The target was the 2Fe-2S ferredoxin-type domain of bovine xanthine dehydrogenase/oxidase.

Target sequence: DELVFFVNGKKVVEKNADPETTLLAYLRRKLGLRGTKLGCGEGGCGACTVMLSKYDRLQDKIIHFSANACLAPICTLHHVAVTTVEGI

Starting binder sequence: SRKALERKKERFREFLDNTLEPLRYIYELHPSKRMKQIIKDYKKLRDRTKREIDGAKSLEEAERYILLFLRRRVEQSKRHAKNQ

The two are predicted to dock like this:
């Protein structure tokens, strides 16, 4: 129904998220953020790496992993926190 | 310049405060003693990082503390997973 996620701690709510919208496109177009590398290193294509922080309900813990914003559809980010250095 | 550095430090402090919001949101959905402890430990790390940033003398140094904060947060989460 509603897609809720966070970018650098700020809540984002999208009611009509386009299933084809990538996180990179969203960061650049909607929020005005232009990606450079996260300072923690490259995870693949390099230029669009972000950190995702996700709640693991089964283990009651927070997990962190890097991802390429160009490959991550925003529809997969429900309740996920996105961290980018560029947006800080 | 000194003015640019102080503006960036303020943005970094704001970022550090803002990163608690996803944890608070998750806690409201899934309250647990473990999540409460995670938030408490995160606040301690935030406050430590703010002190480090306050003392930074260059933009590069301040950015390194932000990156160290992120690394420490990842390590802290691994520790919480192993504890109990």
């Amino acid at each position: 129904d509603e897609l809720v996620f966070f970018v650098n701690g700020k809540k984002v709510v999208e009611k009509n998220a386009d299933p084809e919208t990538t996180l990179l496109a969203y960061l650049r177009r909607k929020l005005g953020l232009r990606g450079t590398k996260l300072g923690c290193g490259e995870g693949g294509c390099g230029a669009c790496t972000v950190m995702l922080s996700k709640y693991d309900r089964l283990q009651d813990k927070i997990i962190h992993f890097s991802a390429n914003a160009c490959l991550a559809p925003i529809c997969t980010l429900h309740h996920v926190a996105v961290t980018t250095v560029e947006g800080i | 310049s000194r003015k640019a550095l102080e503006r960036k430090k303020e943005r970094f402090r704001e970022f550090l405060d803002n990163t608690l919001e996803p944890l608070r949101y998750i806690y409201e959905l899934h309250p647990s003693k473990r999540m409460k402890q995670i938030i408490k430990d995160y606040k301690k790390l935030r406050d430590r990082t703010k002190r480090e940033i306050d003392g930074a003398k260059s933009l590069e140094e301040a950015e390194r503390y932000i990156l160290l904060f992120l690394r420490r947060r990842v390590e802290q989460s691994k520790r919480h997973a192993k504890n109990q």

All structures and binding outcomes described here were computed, and none was measured in an experiment.

Round 1 combined the binder replacements N18S, I26A and H30Y, and the design was predicted to bind far worse than the start. In the binder's first helix, N18 had rested against target G9 and I26 against target Y55, while H30, in the following loop, had touched target Y55 and R57. The variant could not be placed reliably on the target, so its contacts offered no explanation, and no single replacement could be blamed.

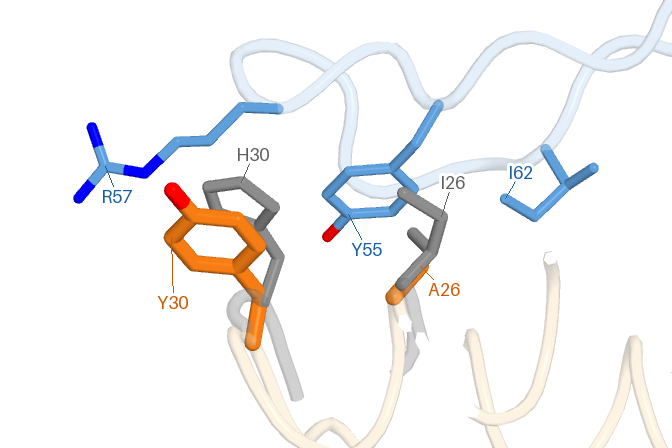
H30Y and I26A near target Y55, R57 and I62, with the old binder laid onto the new pose, old side chains in gray, new ones in orange and target residues in blue. Here and below, any dashes link polar atoms that lie close in one sampled model; some don't hold up in repeat predictions, and the text doesn't count them.

Round 2 tried H30D alone, and computed binding went down sharply. The histidine's contacts with target Y55 and R57 gave way to an uncertain pose. Aspartate might seem a natural partner for arginine, but this binder loop also lay beside target D60, so an added negative charge may have been unwelcome.

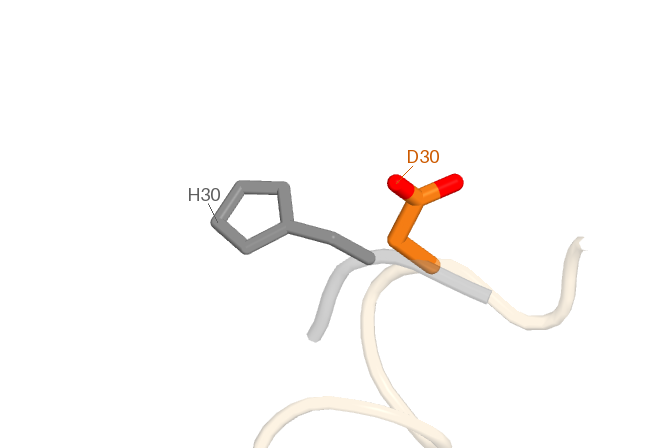
H30D, with the old binder superimposed on the new pose.

In round 3, P22F, H30N and V74T left computed binding about the same. Binder F22 kept the proline's contacts with target F6 and A81 and exchanged target G9 for S53 and I62. Binder N30 held only target Y55, and T74, in the third helix, lost the valine's contact with target H64. Gains and losses may have cancelled.

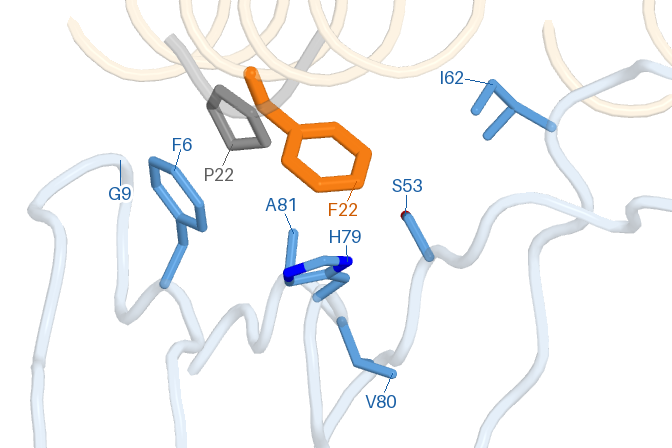
P22F among target F6, G9, S53, I62 and A81.

Round 4 placed R34T in the binder's second helix, and the predicted effect was neutral. The arginine had leaned on target D60 and hydrogen-bonded to the backbone of target Q59. Threonine stayed against target D60 and bonded to it directly, plausibly an even trade of polar contacts. The start remained the running best.

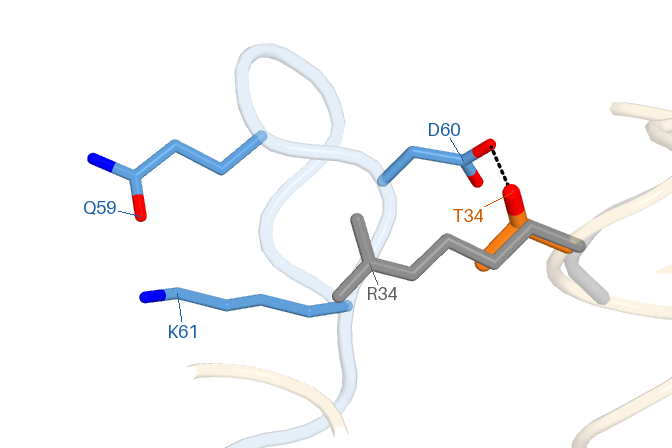
R34T beside target Q59, D60 and K61.

Round 5 tested H30Y by itself, and the design was predicted to bind better, becoming the running best. Tyrosine preserved the contacts with target Y55 and R57 and added a hydrogen bond to the latter, while binder Y42 gained one to target H64. The larger ring probably suited the flat faces of the target's tyrosine and arginine. This suggested that the loss in round 1 had depended on N18S, I26A or both.

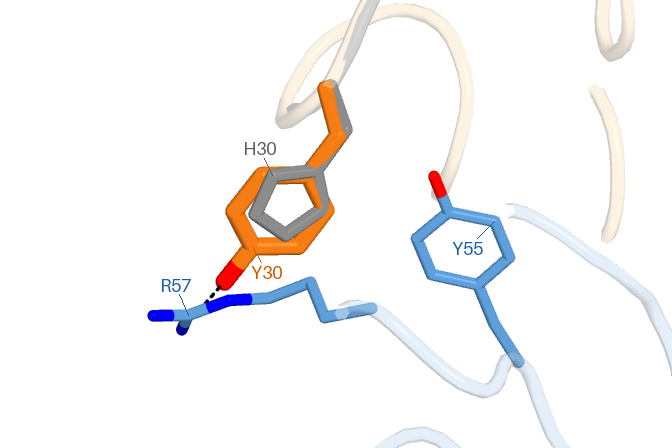
H30Y with target Y55 and R57.

Round 6 introduced R73L, which made little difference to predicted binding. In the running best, this third-helix arginine had hydrogen-bonded to target T83, whereas leucine settled against target H64. The bond appeared replaceable by a nonpolar contact, but the replacement was not kept.

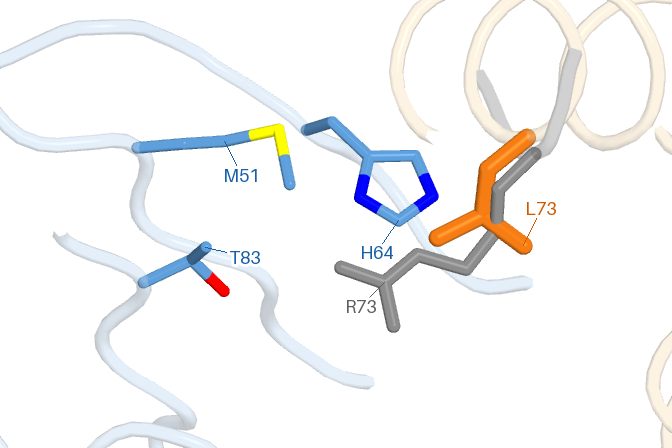
R73L near target M51, H64 and T83.

Round 7 brought together Y30H, D54E and S77G, which were predicted to diminish binding greatly. The restored histidine still touched target Y55 and R57 and even hydrogen-bonded to the latter, and binder position 54 had no stable target contact in either form. Glycine removed the hydrogen bond from binder S77 to target H64, leaving only a glancing contact. That was the clearest local loss, although this round could not separate the effects.

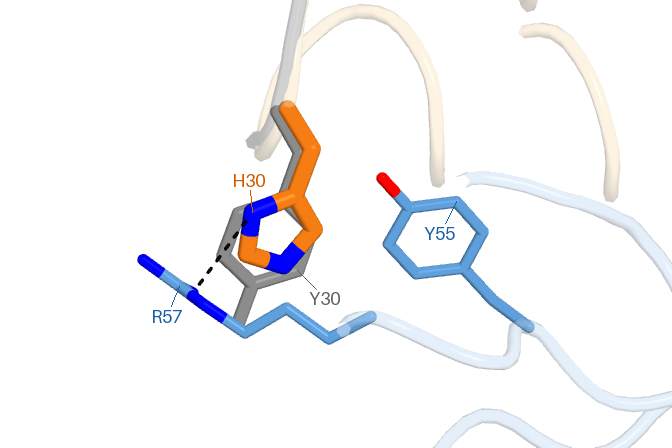
Y30H next to target Y55 and R57.

With V74N in round 8, the design was predicted to bind more weakly. Both side chains lay against target H64, but asparagine is more polar and costlier to shield from water, which may have made it a poorer neighbor for the ring. Elsewhere, binder S32 lost its hydrogen bond to target D60.

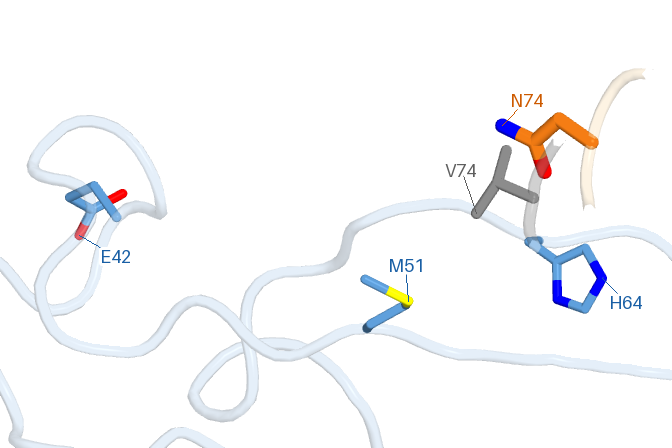
V74N with target E42, M51 and H64.

Round 9 made D54E, R73Y and H80Q, and computed binding went down. Binder Y73 traded the arginine's bond to target T83 for contacts with target M51 and H64, including a backbone hydrogen bond to the latter. Binder Q80 newly reached target K61 and I62 and bonded to the isoleucine's backbone, while binder position 54 stayed out of the interface. The first helix lost contacts with target N8 and G9, so local gains may have come at the expense of the overall fit.

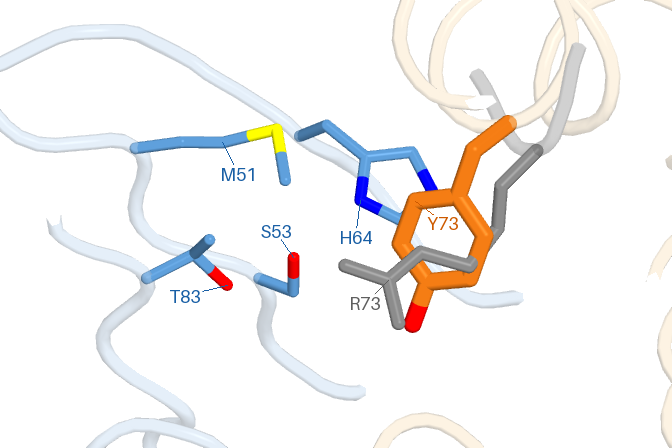
R73Y among target M51, S53, H64 and T83.

In round 10, Y30H, R64K and R73L had no clear predicted effect. Binder H30 retained target Y55 but lost target R57, binder L73 again swapped target T83 for H64, and binder position 64 made no lasting contact before or after. The contacts did not explain why giving up the tyrosine cost so little here.

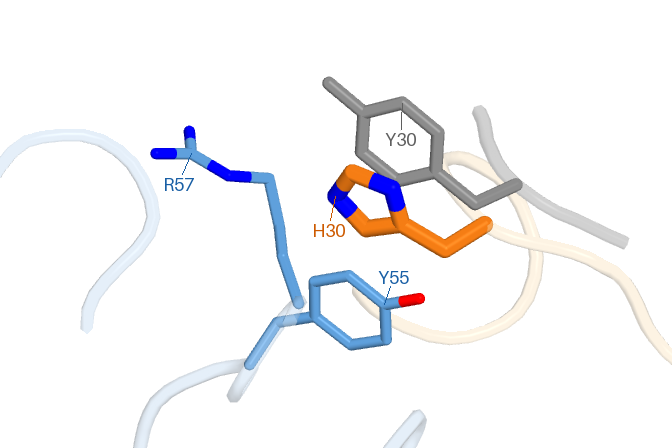
Y30H alongside target Y55 and R57.

Round 11 isolated S77G, and the predicted effect was negative. The serine's hydrogen bond to target H64 disappeared, and glycine only grazed target I62 and H64. A new salt bridge between binder R71 and target E42 did not make up the difference. Both the missing hydroxyl and glycine's tendency to loosen a helix could have contributed, here and in the larger drop of round 7. The running best still carried only H30Y.

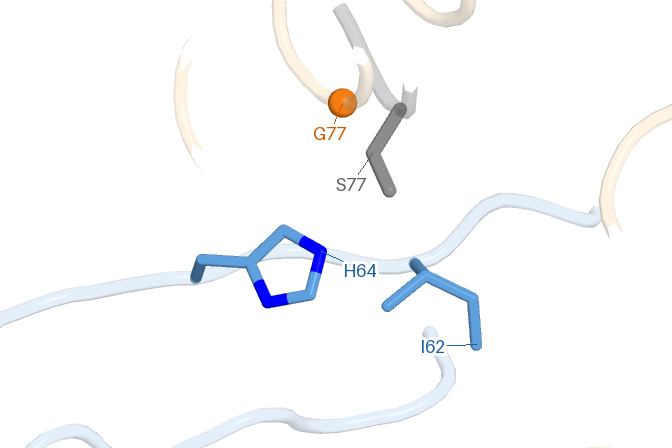
S77G beside target I62 and H64.

Round 12 combined F12I, P22I and R34Y, and the design was predicted to bind slightly more tightly. Binder I12 only brushed target I88, where phenylalanine had been in steady contact, and binder I22 kept target F6 and G9 but lost A81. Binder R34 had bonded to the backbones of target Q59 and D60, whereas tyrosine lay along target D60, K61 and I62 and bonded to the backbone of the last. That broader coverage was a plausible source of the gain, though it was not isolated. All three replacements entered the running best.

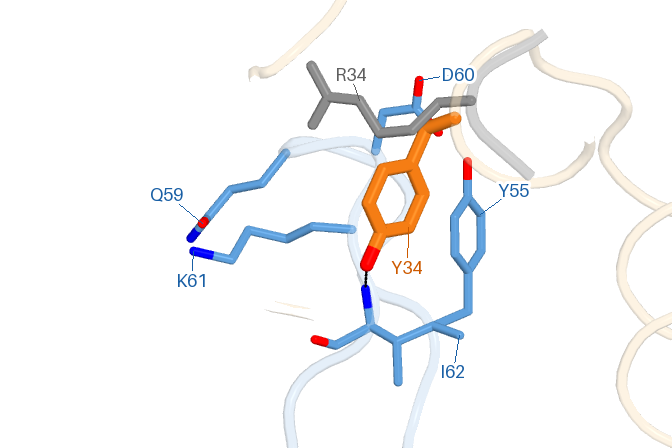
R34Y with target Y55, Q59, D60, K61 and I62.

Round 13 tried Y34R, Q37E and L59K, which were predicted to diminish binding. Arginine returned to the backbones of target Q59 and D60, giving up the tyrosine's hold on target K61 and I62. Binder positions 37 and 59 had no persistent target contact in either design. This fitted a preference for tyrosine at binder position 34, although the other two replacements altered charge and could have acted indirectly.

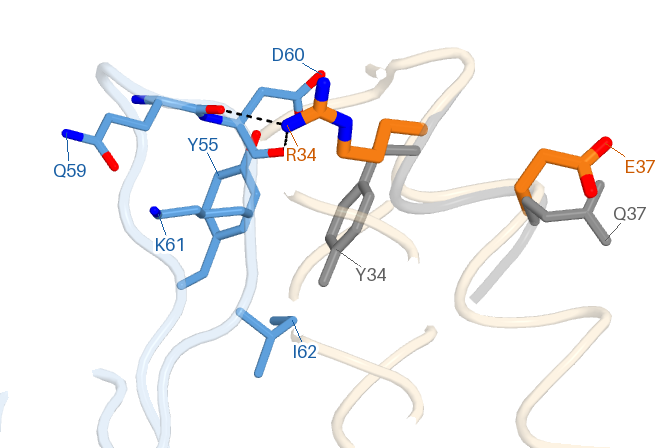
Y34R and Q37E near target Q59, D60, K61 and I62.

After T19W, I22P and Y34R in round 14, computed binding was essentially unchanged. Binder T19 had made no consistent contact, but tryptophan reached target S53 and A81 and hydrogen-bonded to target T83. Proline recovered target A81, while arginine again surrendered target K61 and I62. The first-helix gains may have offset that loss.

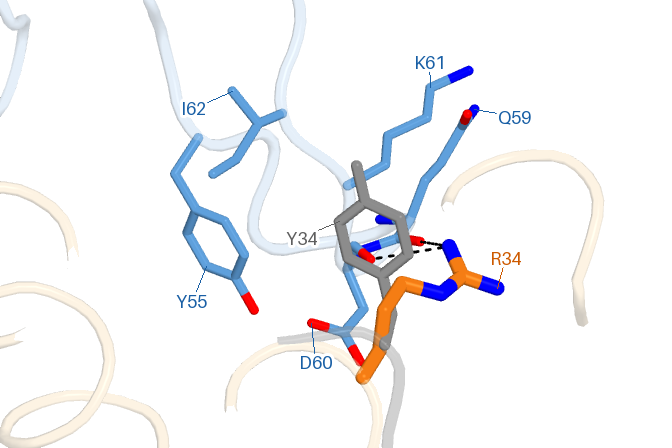
Y34R beside target Y55, Q59, D60, K61 and I62.

Round 15 introduced R11K, Y30N and L67A, and the design was predicted to bind far more weakly. Binder R11 had only skimmed target I88, but binder Y30 had covered target Y55 and R57, and binder L67 had met target V85. No dependable pose emerged for comparison. Shrinking two contacting side chains together may have been too costly, though asparagine at binder position 30 had been tolerated in the combination of round 3.

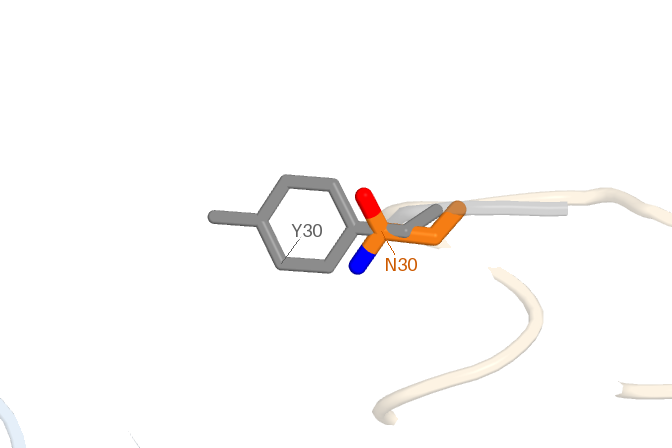
Y30N, with the old binder overlaid on the new pose.

Round 16 made the single replacement I22M, which was predicted to boost binding slightly and joined the running best. Methionine kept target F6 and exchanged target G9 for A81, perhaps because its flexible, unbranched chain fitted this nonpolar strand surface more easily. Nearby, binder I26 gained target F6, and binder Y25 shifted from target H79 to target V4 and K11.

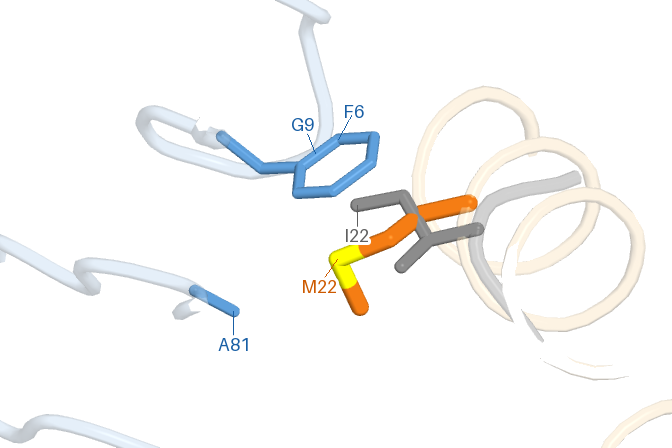
I22M with target F6, G9 and A81.

Round 17 tested T19W alone, and computed binding held about level. Threonine had lightly touched target G9, while tryptophan again reached target S53 and A81, this time without bonding to target T83. Binder I38 and L70 lost their respective contacts with target I62 and T83, so the bulky ring may have rearranged the interface without improving it. It was not kept.

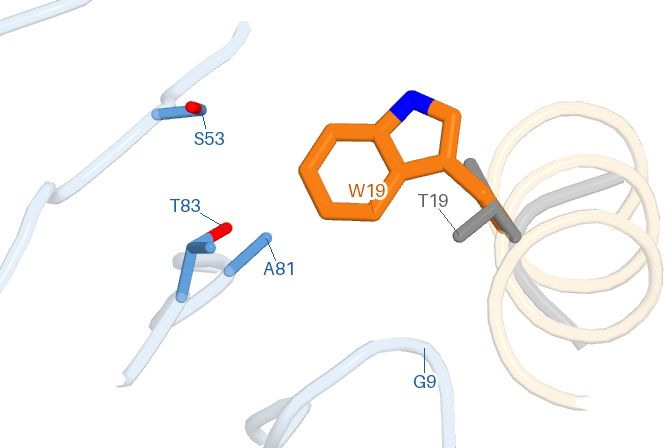
T19W among target G9, S53, A81 and T83.

The overall best was the design from round 16, which differed from the start by F12I, P22M, H30Y and R34Y and was predicted to bind far better, with a confidently modelled interface.

Final binder sequence: SRKALERKKERIREFLDNTLEMLRYIYELYPSKYMKQIIKDYKKLRDRTKREIDGAKSLEEAERYILLFLRRRVEQSKRHAKNQ

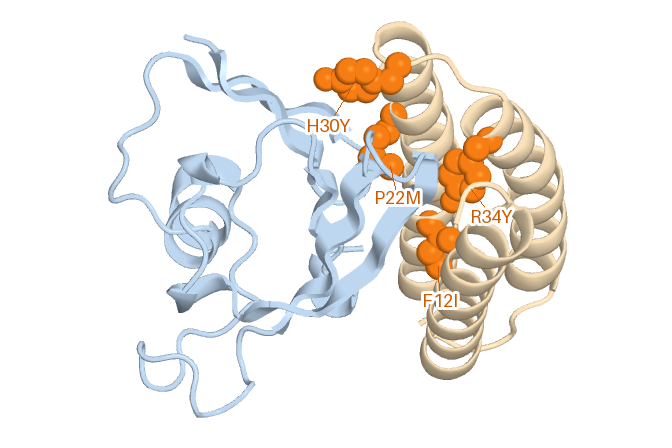
The whole final complex, with the target in pale blue, the binder in pale orange and side chains that differ from the start as orange spheres.

The predictions favored aromatic side chains along the target's stretch from Y55 to I62. Tyrosine at binder position 30, against target Y55 and R57, had the clearest support as a single replacement. Tyrosine at binder position 34, spanning target D60 to I62, also looked useful, though it was only tested in combinations. At binder position 22, flexible, nonpolar methionine was slightly preferred to isoleucine against target F6 and A81. Around target H64, the predictions favored a nonpolar valine at binder position 74 and a hydrogen-bonding serine at 77.

Largely nonpolar contacts from binder F15, Y25, I26, M35, L67 and L70 supported these positions, as did the hydrogen bond from binder S32 to target D60, though none of these residues was varied alone. Binder position 73 tolerated leucine, and F12I had no demonstrated benefit of its own. The predictions argued against aspartate at binder position 30, asparagine at 74 and glycine at 77, and less directly against trimming binder I26 or L67 to alanine. Extra bulk, as with tryptophan at binder position 19, brought new contacts without raising predicted binding.